# Side-chain replacements in a nanobody directed at a WXG100 protein

The target is a WXG100 family type VII secretion substrate from Agromyces, or possibly one domain of it. The site considered here is a helical surface mixing charged and nonpolar residues.

Target sequence: MQDAPPPAVPLALAGRTVTPELVDAARRHLVMLRALHEEVRLTVPTLCPPGTGAWRSAAADRYVERLDHLRDRLIGALGCLADASAALDERIRRMQAQLDAQHAAGGTGR

Starting nanobody (VHH): DVQLQESGGGLVQAGGSLRLSCAASGSIADAIYVGWWRQAPGKEREFVARILNRDRKKLADSVKGRFTISIDSAENTLALQMNRLKPEDTAVYYCFALYTEGYWGQGTQVTVSS

Predicted starting complex, target first:
Amino acid sequence: MQDAPPPAVPLALAGRTVTPELVDAARRHLVMLRALHEEVRLTVPTLCPPGTGAWRSAAADRYVERLDHLRDRLIGALGCLADASAALDERIRRMQAQLDAQHAAGGTGR
Amino acid sequence: DVQLQESGGGLVQAGGSLRLSCAASGSIADAIYVGWWRQAPGKEREFVARILNRDRKKLADSVKGRFTISIDSAENTLALQMNRLKPEDTAVYYCFALYTEGYWGQGTQVTVSS
């Protein structure tokens, strides 16, 4: 624990410092988000059939309407996953920069 | 890879109008699904309007009668005409097009002041 000798610039709130382990965990979460995004992305086209073909009835109309609603929901989810991935990617960049700054301020290159 | 670019966003007073355009590097008319979603701060993206299989239009209930979606084949753009804008329409508006894969634009900000 503890403690290494004090850095040249003290880290007053160690619980707020970025560690390599935190960055690695965040990177693993980003990989998982991108994998989920890809799975949803590949599913959406399967919900766009060219219609019901010769099947023309009130039941066919209701089926098409329900399929359309589901498609719109999945497209929305795809947007949310893209947003979450971009936000996490930006957070990881900030965390990495902070980690690099902590090493420079700590004076221990190793 | 298809790239989409939205334009036409901006600041407008309530009751005003804006026309959004989405240009694509591929043919918009060849997409099986093209549409607009929007995202207000702190909310998830929500459906606004789409065209399915080149001619089947749908609009969200909250914008029916005020918004119109169309494809301009000559300009190769998807358009969203927004009339009688309300502060609740304030959001980033995203274009989406589905060919064999789905593509999103970068979004354009629409701000409606009261």

Positions are numbered sequentially along each chain, without an antibody numbering scheme. The site runs from target Asp68 to Asp83, and the starting nanobody has no reliably modelled placement on the target. All structures and outcomes here come from computation, and no affinity has been measured. Each trial alters the current lead and is compared with it.

## D30S + L52N + L98E

The binder is altered by D30S + L52N + L98E, and its predicted grip tightens. A defined complex appears, in which binder Asn52 in CDR2 hydrogen-bonds to target Asp68 and binder Glu98 in CDR3 forms a salt bridge with target Arg71. Binder Ser30 in CDR1 makes no stable contact. Polar groups plausibly suit these charged partners better than leucines do, although no replacement is isolated. This variant becomes the current lead.

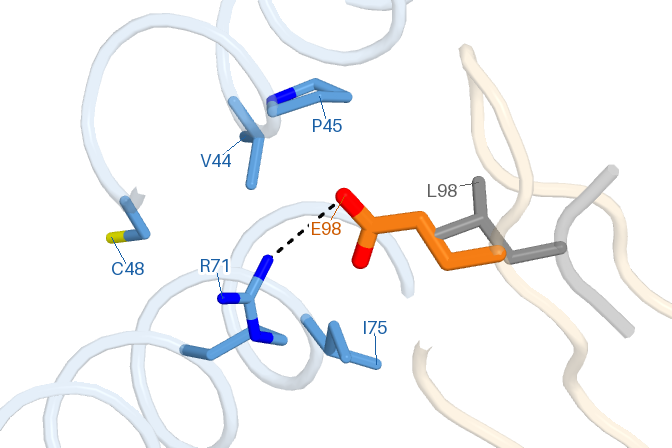
L98E near target Val44, Pro45, Cys48, Arg71 and Ile75, with the old side chain gray, the new one orange and target residues blue. Dashes in these pictures mark polar contacts in a single prediction; the text counts only contacts that most of the models share.

## I32L + N53D + G102K

Following I32L + N53D + G102K, the binder is predicted to bind far more weakly, and its placement becomes uncertain. In the lead, binder Ile32 rests against target Pro50, binder Asn53 hydrogen-bonds to that proline's backbone, and binder Gly102 grazes target Arg41. Aspartate cannot donate a hydrogen bond as asparagine does, and lysine could repel the arginine, so either may contribute.

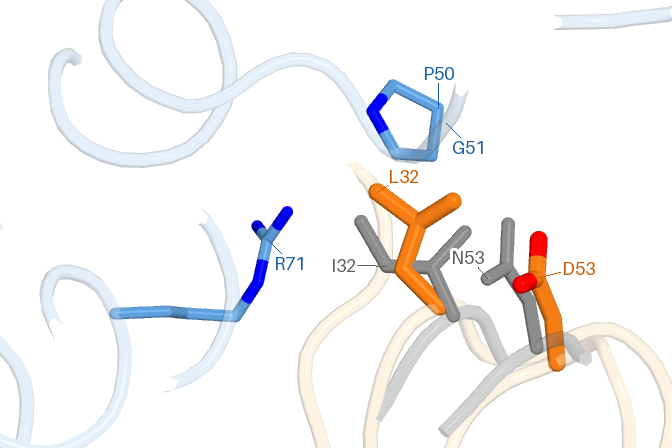
I32L + N53D overlaid on the earlier pose, near target Pro50, Gly51 and Arg71.

## R50M + N53V

The R50M + N53V variant is expected to associate much less readily than the current lead, and no dependable complex emerges. Methionine cannot keep the salt bridge from binder Arg50 to target Asp68, nor valine the hydrogen bond from binder Asn53. Losing these polar CDR2 contacts is a likely cause.

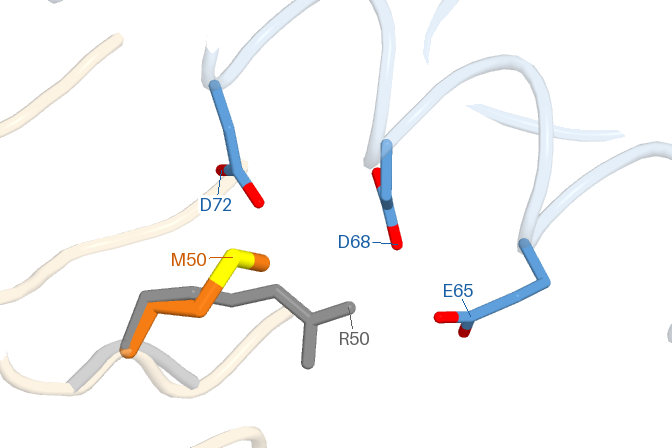
R50M overlaid on the earlier pose, near target Glu65, Asp68 and Asp72.

## R54G + F96V

With R54G + F96V, predicted binding goes up. Binder Arg54 contacts target Thr52, Asp61 and Val64 but lies near the like-charged target Arg56. Glycine gives up these contacts and may relieve repulsion. Binder Val96 covers target Ile75, as phenylalanine does. Elsewhere, binder Arg50 gains a salt bridge to target Asp72, while binder Tyr33 loses its hydrogen bond there. Both replacements are carried forward.

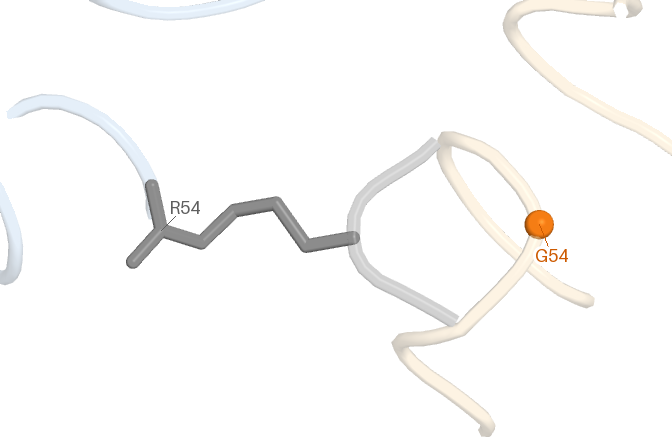
R54G with the old binder overlaid on the new pose, and no target residue close enough to draw.

## A29L + V96F

A29L + V96F leaves the modelled grip about as it was. Binder position 29 makes no lasting contact in either form, and both residues at 96 lie against target Ile75. The binder gains contacts with target Asp72 and Cys80 but loses packing on Arg71 and Leu42, which may balance out. The lead is unchanged.

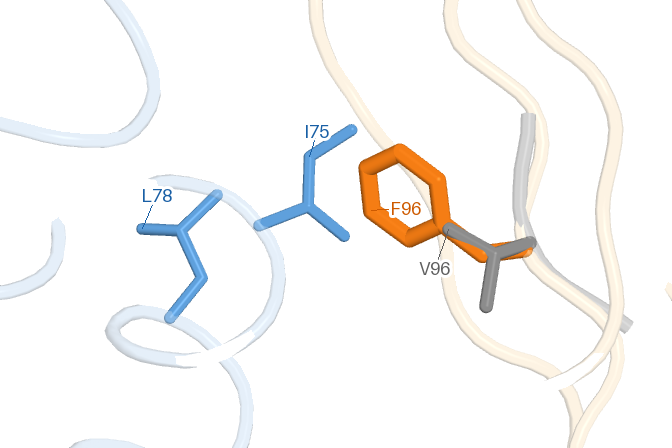
V96F beside target Ile75 and Leu78.

## R56S + E101D

Following R56S + E101D, computed binding is far weaker, with no credible pose. In the lead, binder Arg56 pairs with target Asp68 and packs against Val64, though close to the positive Arg71. Binder Glu101 pairs with target Arg41 and touches Leu42. Serine drops the first salt bridge, and the shorter aspartate may struggle to keep the second.

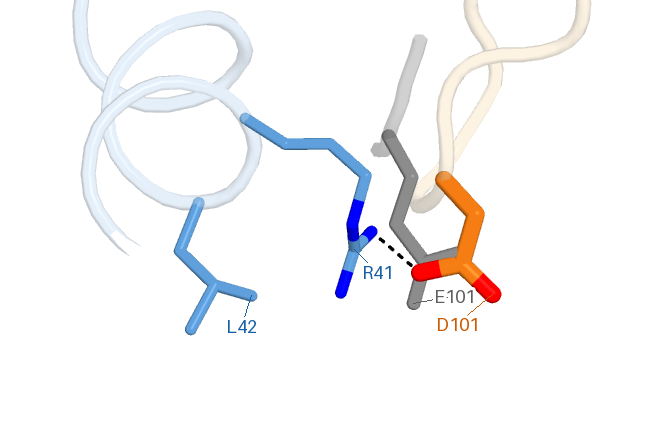
E101D beside target Arg41 and Leu42.

## I32K + R56S + V96F

The I32K + R56S + V96F variant is predicted to associate more readily than the current lead. The pose shifts, and binder Lys32 and Ser56 make no persistent contacts, while Phe96 stays on target Ile75. In the framework, binder Trp37 gains a hydrogen bond to the backbone of target Asp72, and binder Glu44 pairs with target Arg73, although contacts with target Gly76 and Asp83 lapse. The new seating may explain the gain, and R56S is evidently tolerable in this combination. All three replacements enter the lead.

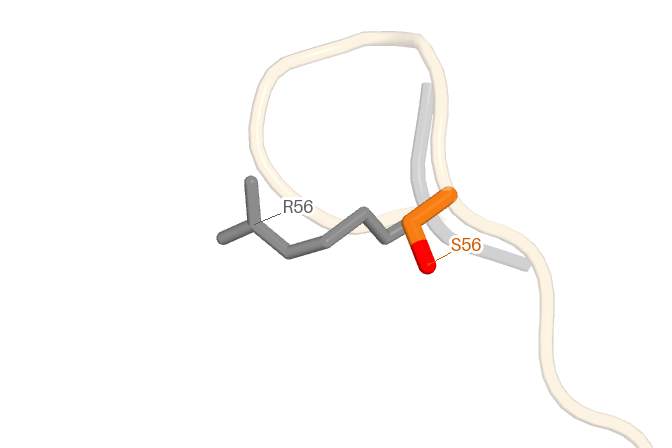
R56S with the old binder overlaid on the new pose, and no target residue within drawing range.

## K58L + F96Q

For K58L + F96Q, predicted binding drops sharply and the complex is unresolved. Binder Lys58 in CDR2 bridges target Asp68 and Asp72 and hydrogen-bonds to His69, none of which leucine can do. Glutamine also puts a polar group where binder Phe96 covers target Ile75. Their separate effects are unknown.

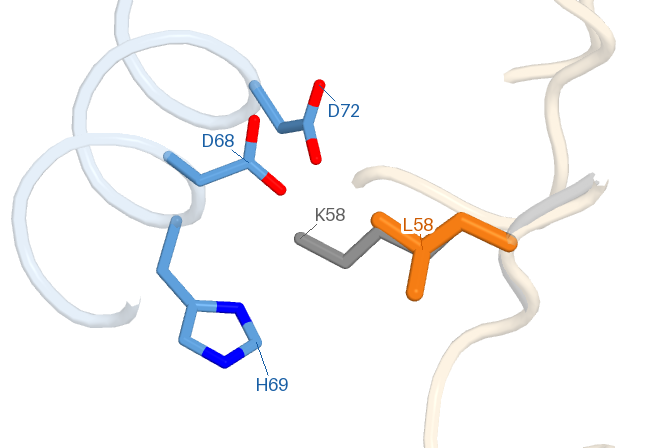
K58L overlaid on the earlier pose, near target Asp68, His69 and Asp72.

## R50A + F96V

The binder is altered by R50A + F96V, and its predicted grip loosens greatly, leaving no trustworthy pose. Alanine removes the salt bridges from binder Arg50 to target Asp68 and Asp72. Because valine at 96 serves against target Ile75 in an earlier lead, the missing arginine is the likelier cause.

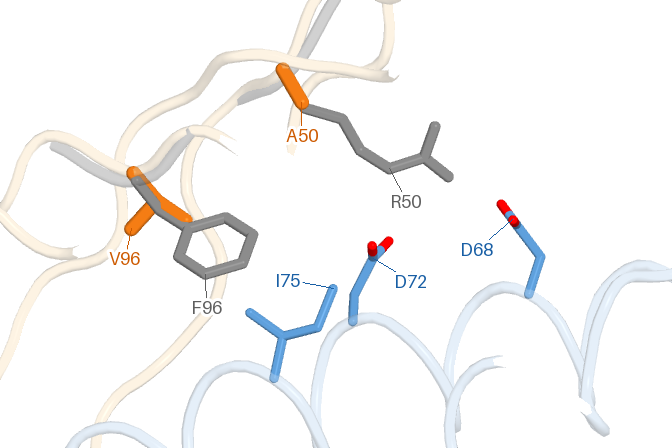
R50A + F96V overlaid on the earlier pose, near target Asp68, Asp72 and Ile75.

## Y33R + K58Y

Following Y33R + K58Y, the binder is expected to bind about as strongly as before. Binder Tyr33 in CDR1 packs against target Arg71 and Ile75 and hydrogen-bonds to Asp72, whereas arginine only lies against the like-charged Arg71. Binder Tyr58 loses the lysine's contacts, and binder Arg50 no longer pairs with target Asp68. These losses do not explain the unchanged outcome, and the lead stands.

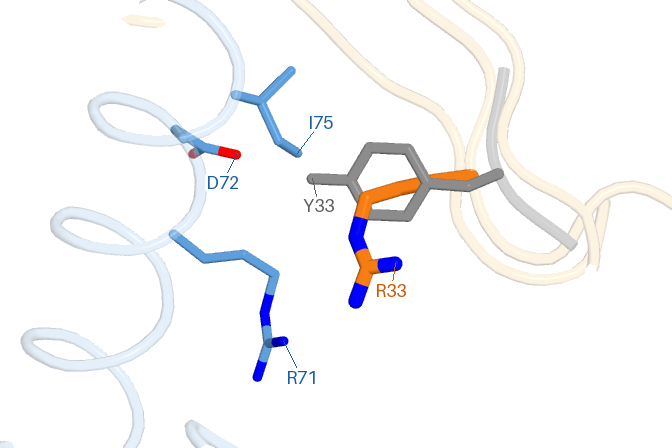
Y33R beside target Arg71, Asp72 and Ile75.

## Y33H + F96S + E98G

The Y33H + F96S + E98G variant associates about as readily as the current lead in the prediction. Binder His33 only brushes target Ile75, binder Ser96 leaves it, and binder Gly98 gives up the salt bridge to target Arg71. These contacts appear dispensable here, perhaps because binder Arg50 and Lys58 remain. The variant is not adopted.

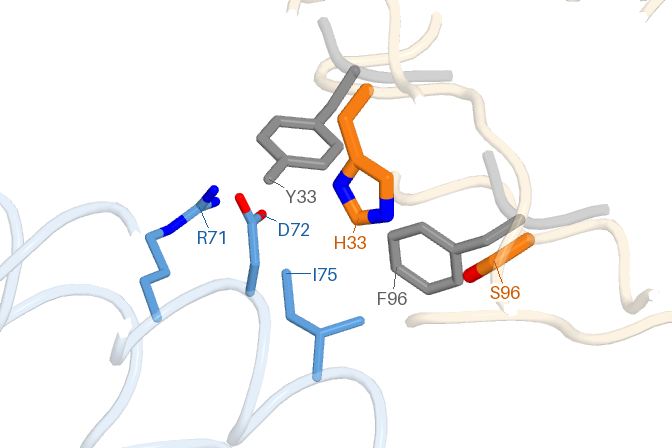
Y33H + F96S near target Arg71, Asp72 and Ile75.

## Y33R + R50H + E98Q

With Y33R + R50H + E98Q, computed binding stays roughly level. Binder His50 offers only a hydrogen bond to target Asp72, and binder Gln98 loses the link to target Arg71. However, binder Arg33 now bridges target Asp68 and Asp72, suggesting that a neighboring loop can supply the missing positive charge. The lead is retained.

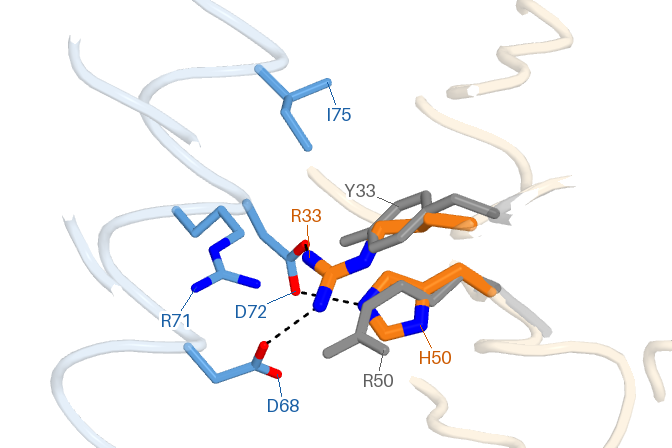
Y33R + R50H near target Asp68, Arg71, Asp72 and Ile75.

## K58E + F96A + E98W

K58E + F96A + E98W markedly loosens the predicted grip, and the binder cannot be placed reliably. Glutamate at binder position 58 would face target Asp68 and Asp72 with a like charge. Alanine at 96 offers little cover for target Ile75, and bulky tryptophan at 98 cannot form a salt bridge with target Arg71. Repulsion is a plausible cause, but it is not isolated.

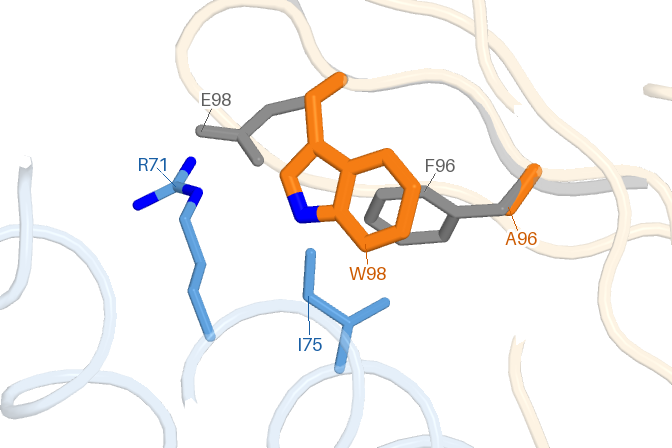
E98W + F96A overlaid on the earlier pose, near target Arg71 and Ile75.

## S30D + D55G + E98L

Following S30D + D55G + E98L, modelled binding is much weaker. Binder positions 30 and 55 have no stable contacts before or after. Binder Leu98 trades the salt bridge with target Arg71 for packing on target Val44 and Pro45, and binder Trp37 and Arg50 lose polar bonds to target Asp72. Since glycine and glutamine are tolerated at 98 in other combinations, disturbed seating seems a better explanation than the lost Arg71 pairing alone.

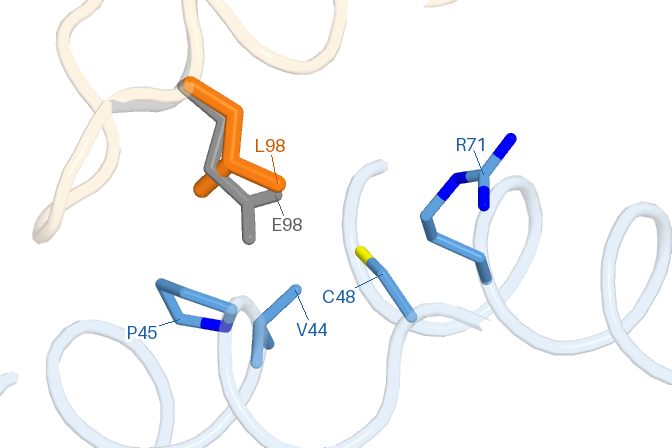
E98L with the old binder overlaid on the new pose, near target Val44, Pro45, Cys48 and Arg71.

## R50L + K58R + F96L

The R50L + K58R + F96L variant is predicted to associate far less readily, with no well-supported pose. Binder position 58 stays positive and 96 stays nonpolar, but leucine at 50 cannot pair with target Asp68 or Asp72. Arginine at 58 apparently does not compensate.

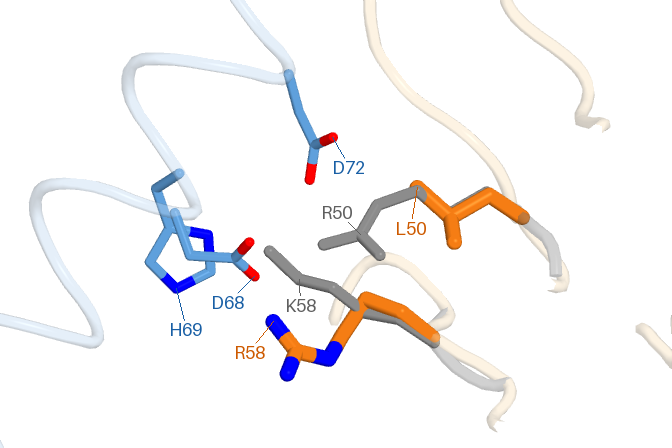
K58R + R50L overlaid on the earlier pose, near target Asp68, His69 and Asp72.

## Y33M + F96Y

With Y33M + F96Y, predicted binding rises. Binder Met33 just reaches target Ile75, giving up the tyrosine's contacts with target Arg71 and Asp72. Binder Tyr96 keeps an aromatic ring on target Ile75. The contacts reveal no clear reason for the gain, and neither replacement can be credited alone. Both join the lead.

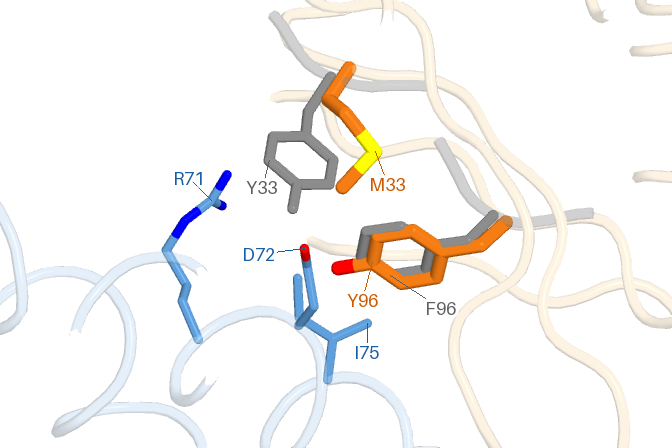
Y33M + F96Y near target Arg71, Asp72 and Ile75.

## R50D + K58Y

The binder is altered by R50D + K58Y, and its expected grip loosens severely. It adopts a different pose, with binder Asp50 forming a salt bridge to target Arg28 and binder Tyr58 lying against the same residue. Removing both positive charges and adding a negative one probably makes target Asp68 and Asp72 unfavorable neighbors.

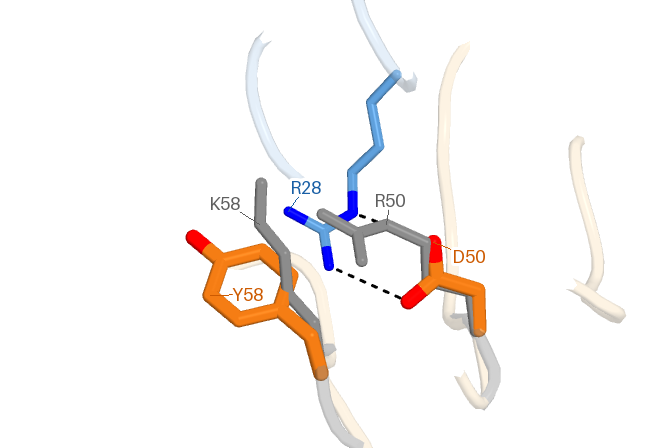
K58Y + R50D with the old binder overlaid on the new pose, beside target Arg28.

## R50E + K58H + Y96L

Following R50E + K58H + Y96L, predicted binding is far weaker and no convincing complex forms. Binder Glu50 would repel target Asp68 and Asp72, and the mostly neutral His58 is a poor substitute for lysine. Leucine also replaces the ring over target Ile75. The result is consistent with a need for positive charge opposite the aspartates.

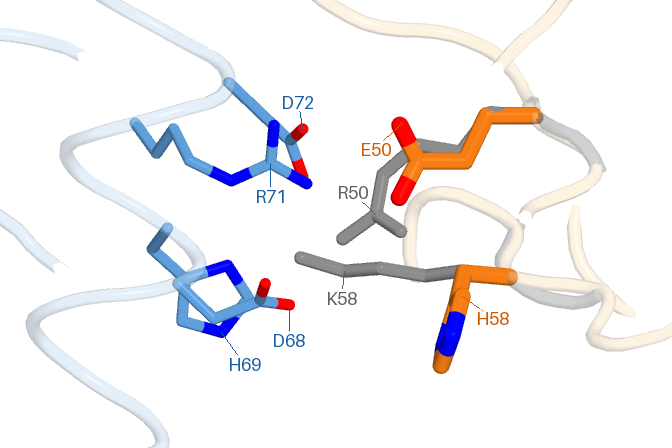
R50E + K58H overlaid on the earlier pose, near target Asp68, His69, Arg71 and Asp72.

## The resulting design

The best design overall carries D30S + I32K + Y33M + L52N + R54G + R56S + F96Y + L98E. It is predicted to bind far better than the starting nanobody, with moderate confidence in the interface.

Final sequence: DVQLQESGGGLVQAGGSLRLSCAASGSIASAKMVGWWRQAPGKEREFVARINNGDSKKLADSVKGRFTISIDSAENTLALQMNRLKPEDTAVYYCYAEYTEGYWGQGTQVTVSS

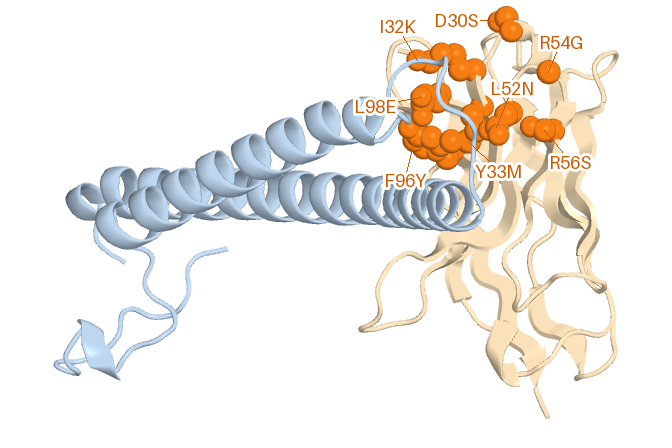
The whole final complex, with the target pale blue, the binder pale orange and side chains that differ from the start as orange spheres.

## What the target wants from a binder

The predictions favor long, positive side chains facing target Asp68 and Asp72. Binder Arg50 and Lys58 each bridge both, and Lys58 also hydrogen-bonds to target His69. Replacing either is tolerated only in variants that also carry Arg33.

They also favor an aromatic and framework surface along the helix. Binder Trp37, Tyr96 and Trp104 cover target Ile75, although position 96 accepts smaller residues in some combinations. Binder Trp37 and Phe47 lie against target Asp72, and binder Arg45 and Trp104 rest on the glycine patch formed by target Gly76 and Gly79. Salt bridges join binder Glu44 to target Arg73 and binder Arg45 to target Asp83. These framework residues are never varied, so their importance is inferred from contacts.

The changes to avoid are acidic residues at binder positions 50 or 58, and removal of their positive charge without a substitute nearby. Large hydrophobic residues at 98 also appear disfavored, though they occur only alongside other differences.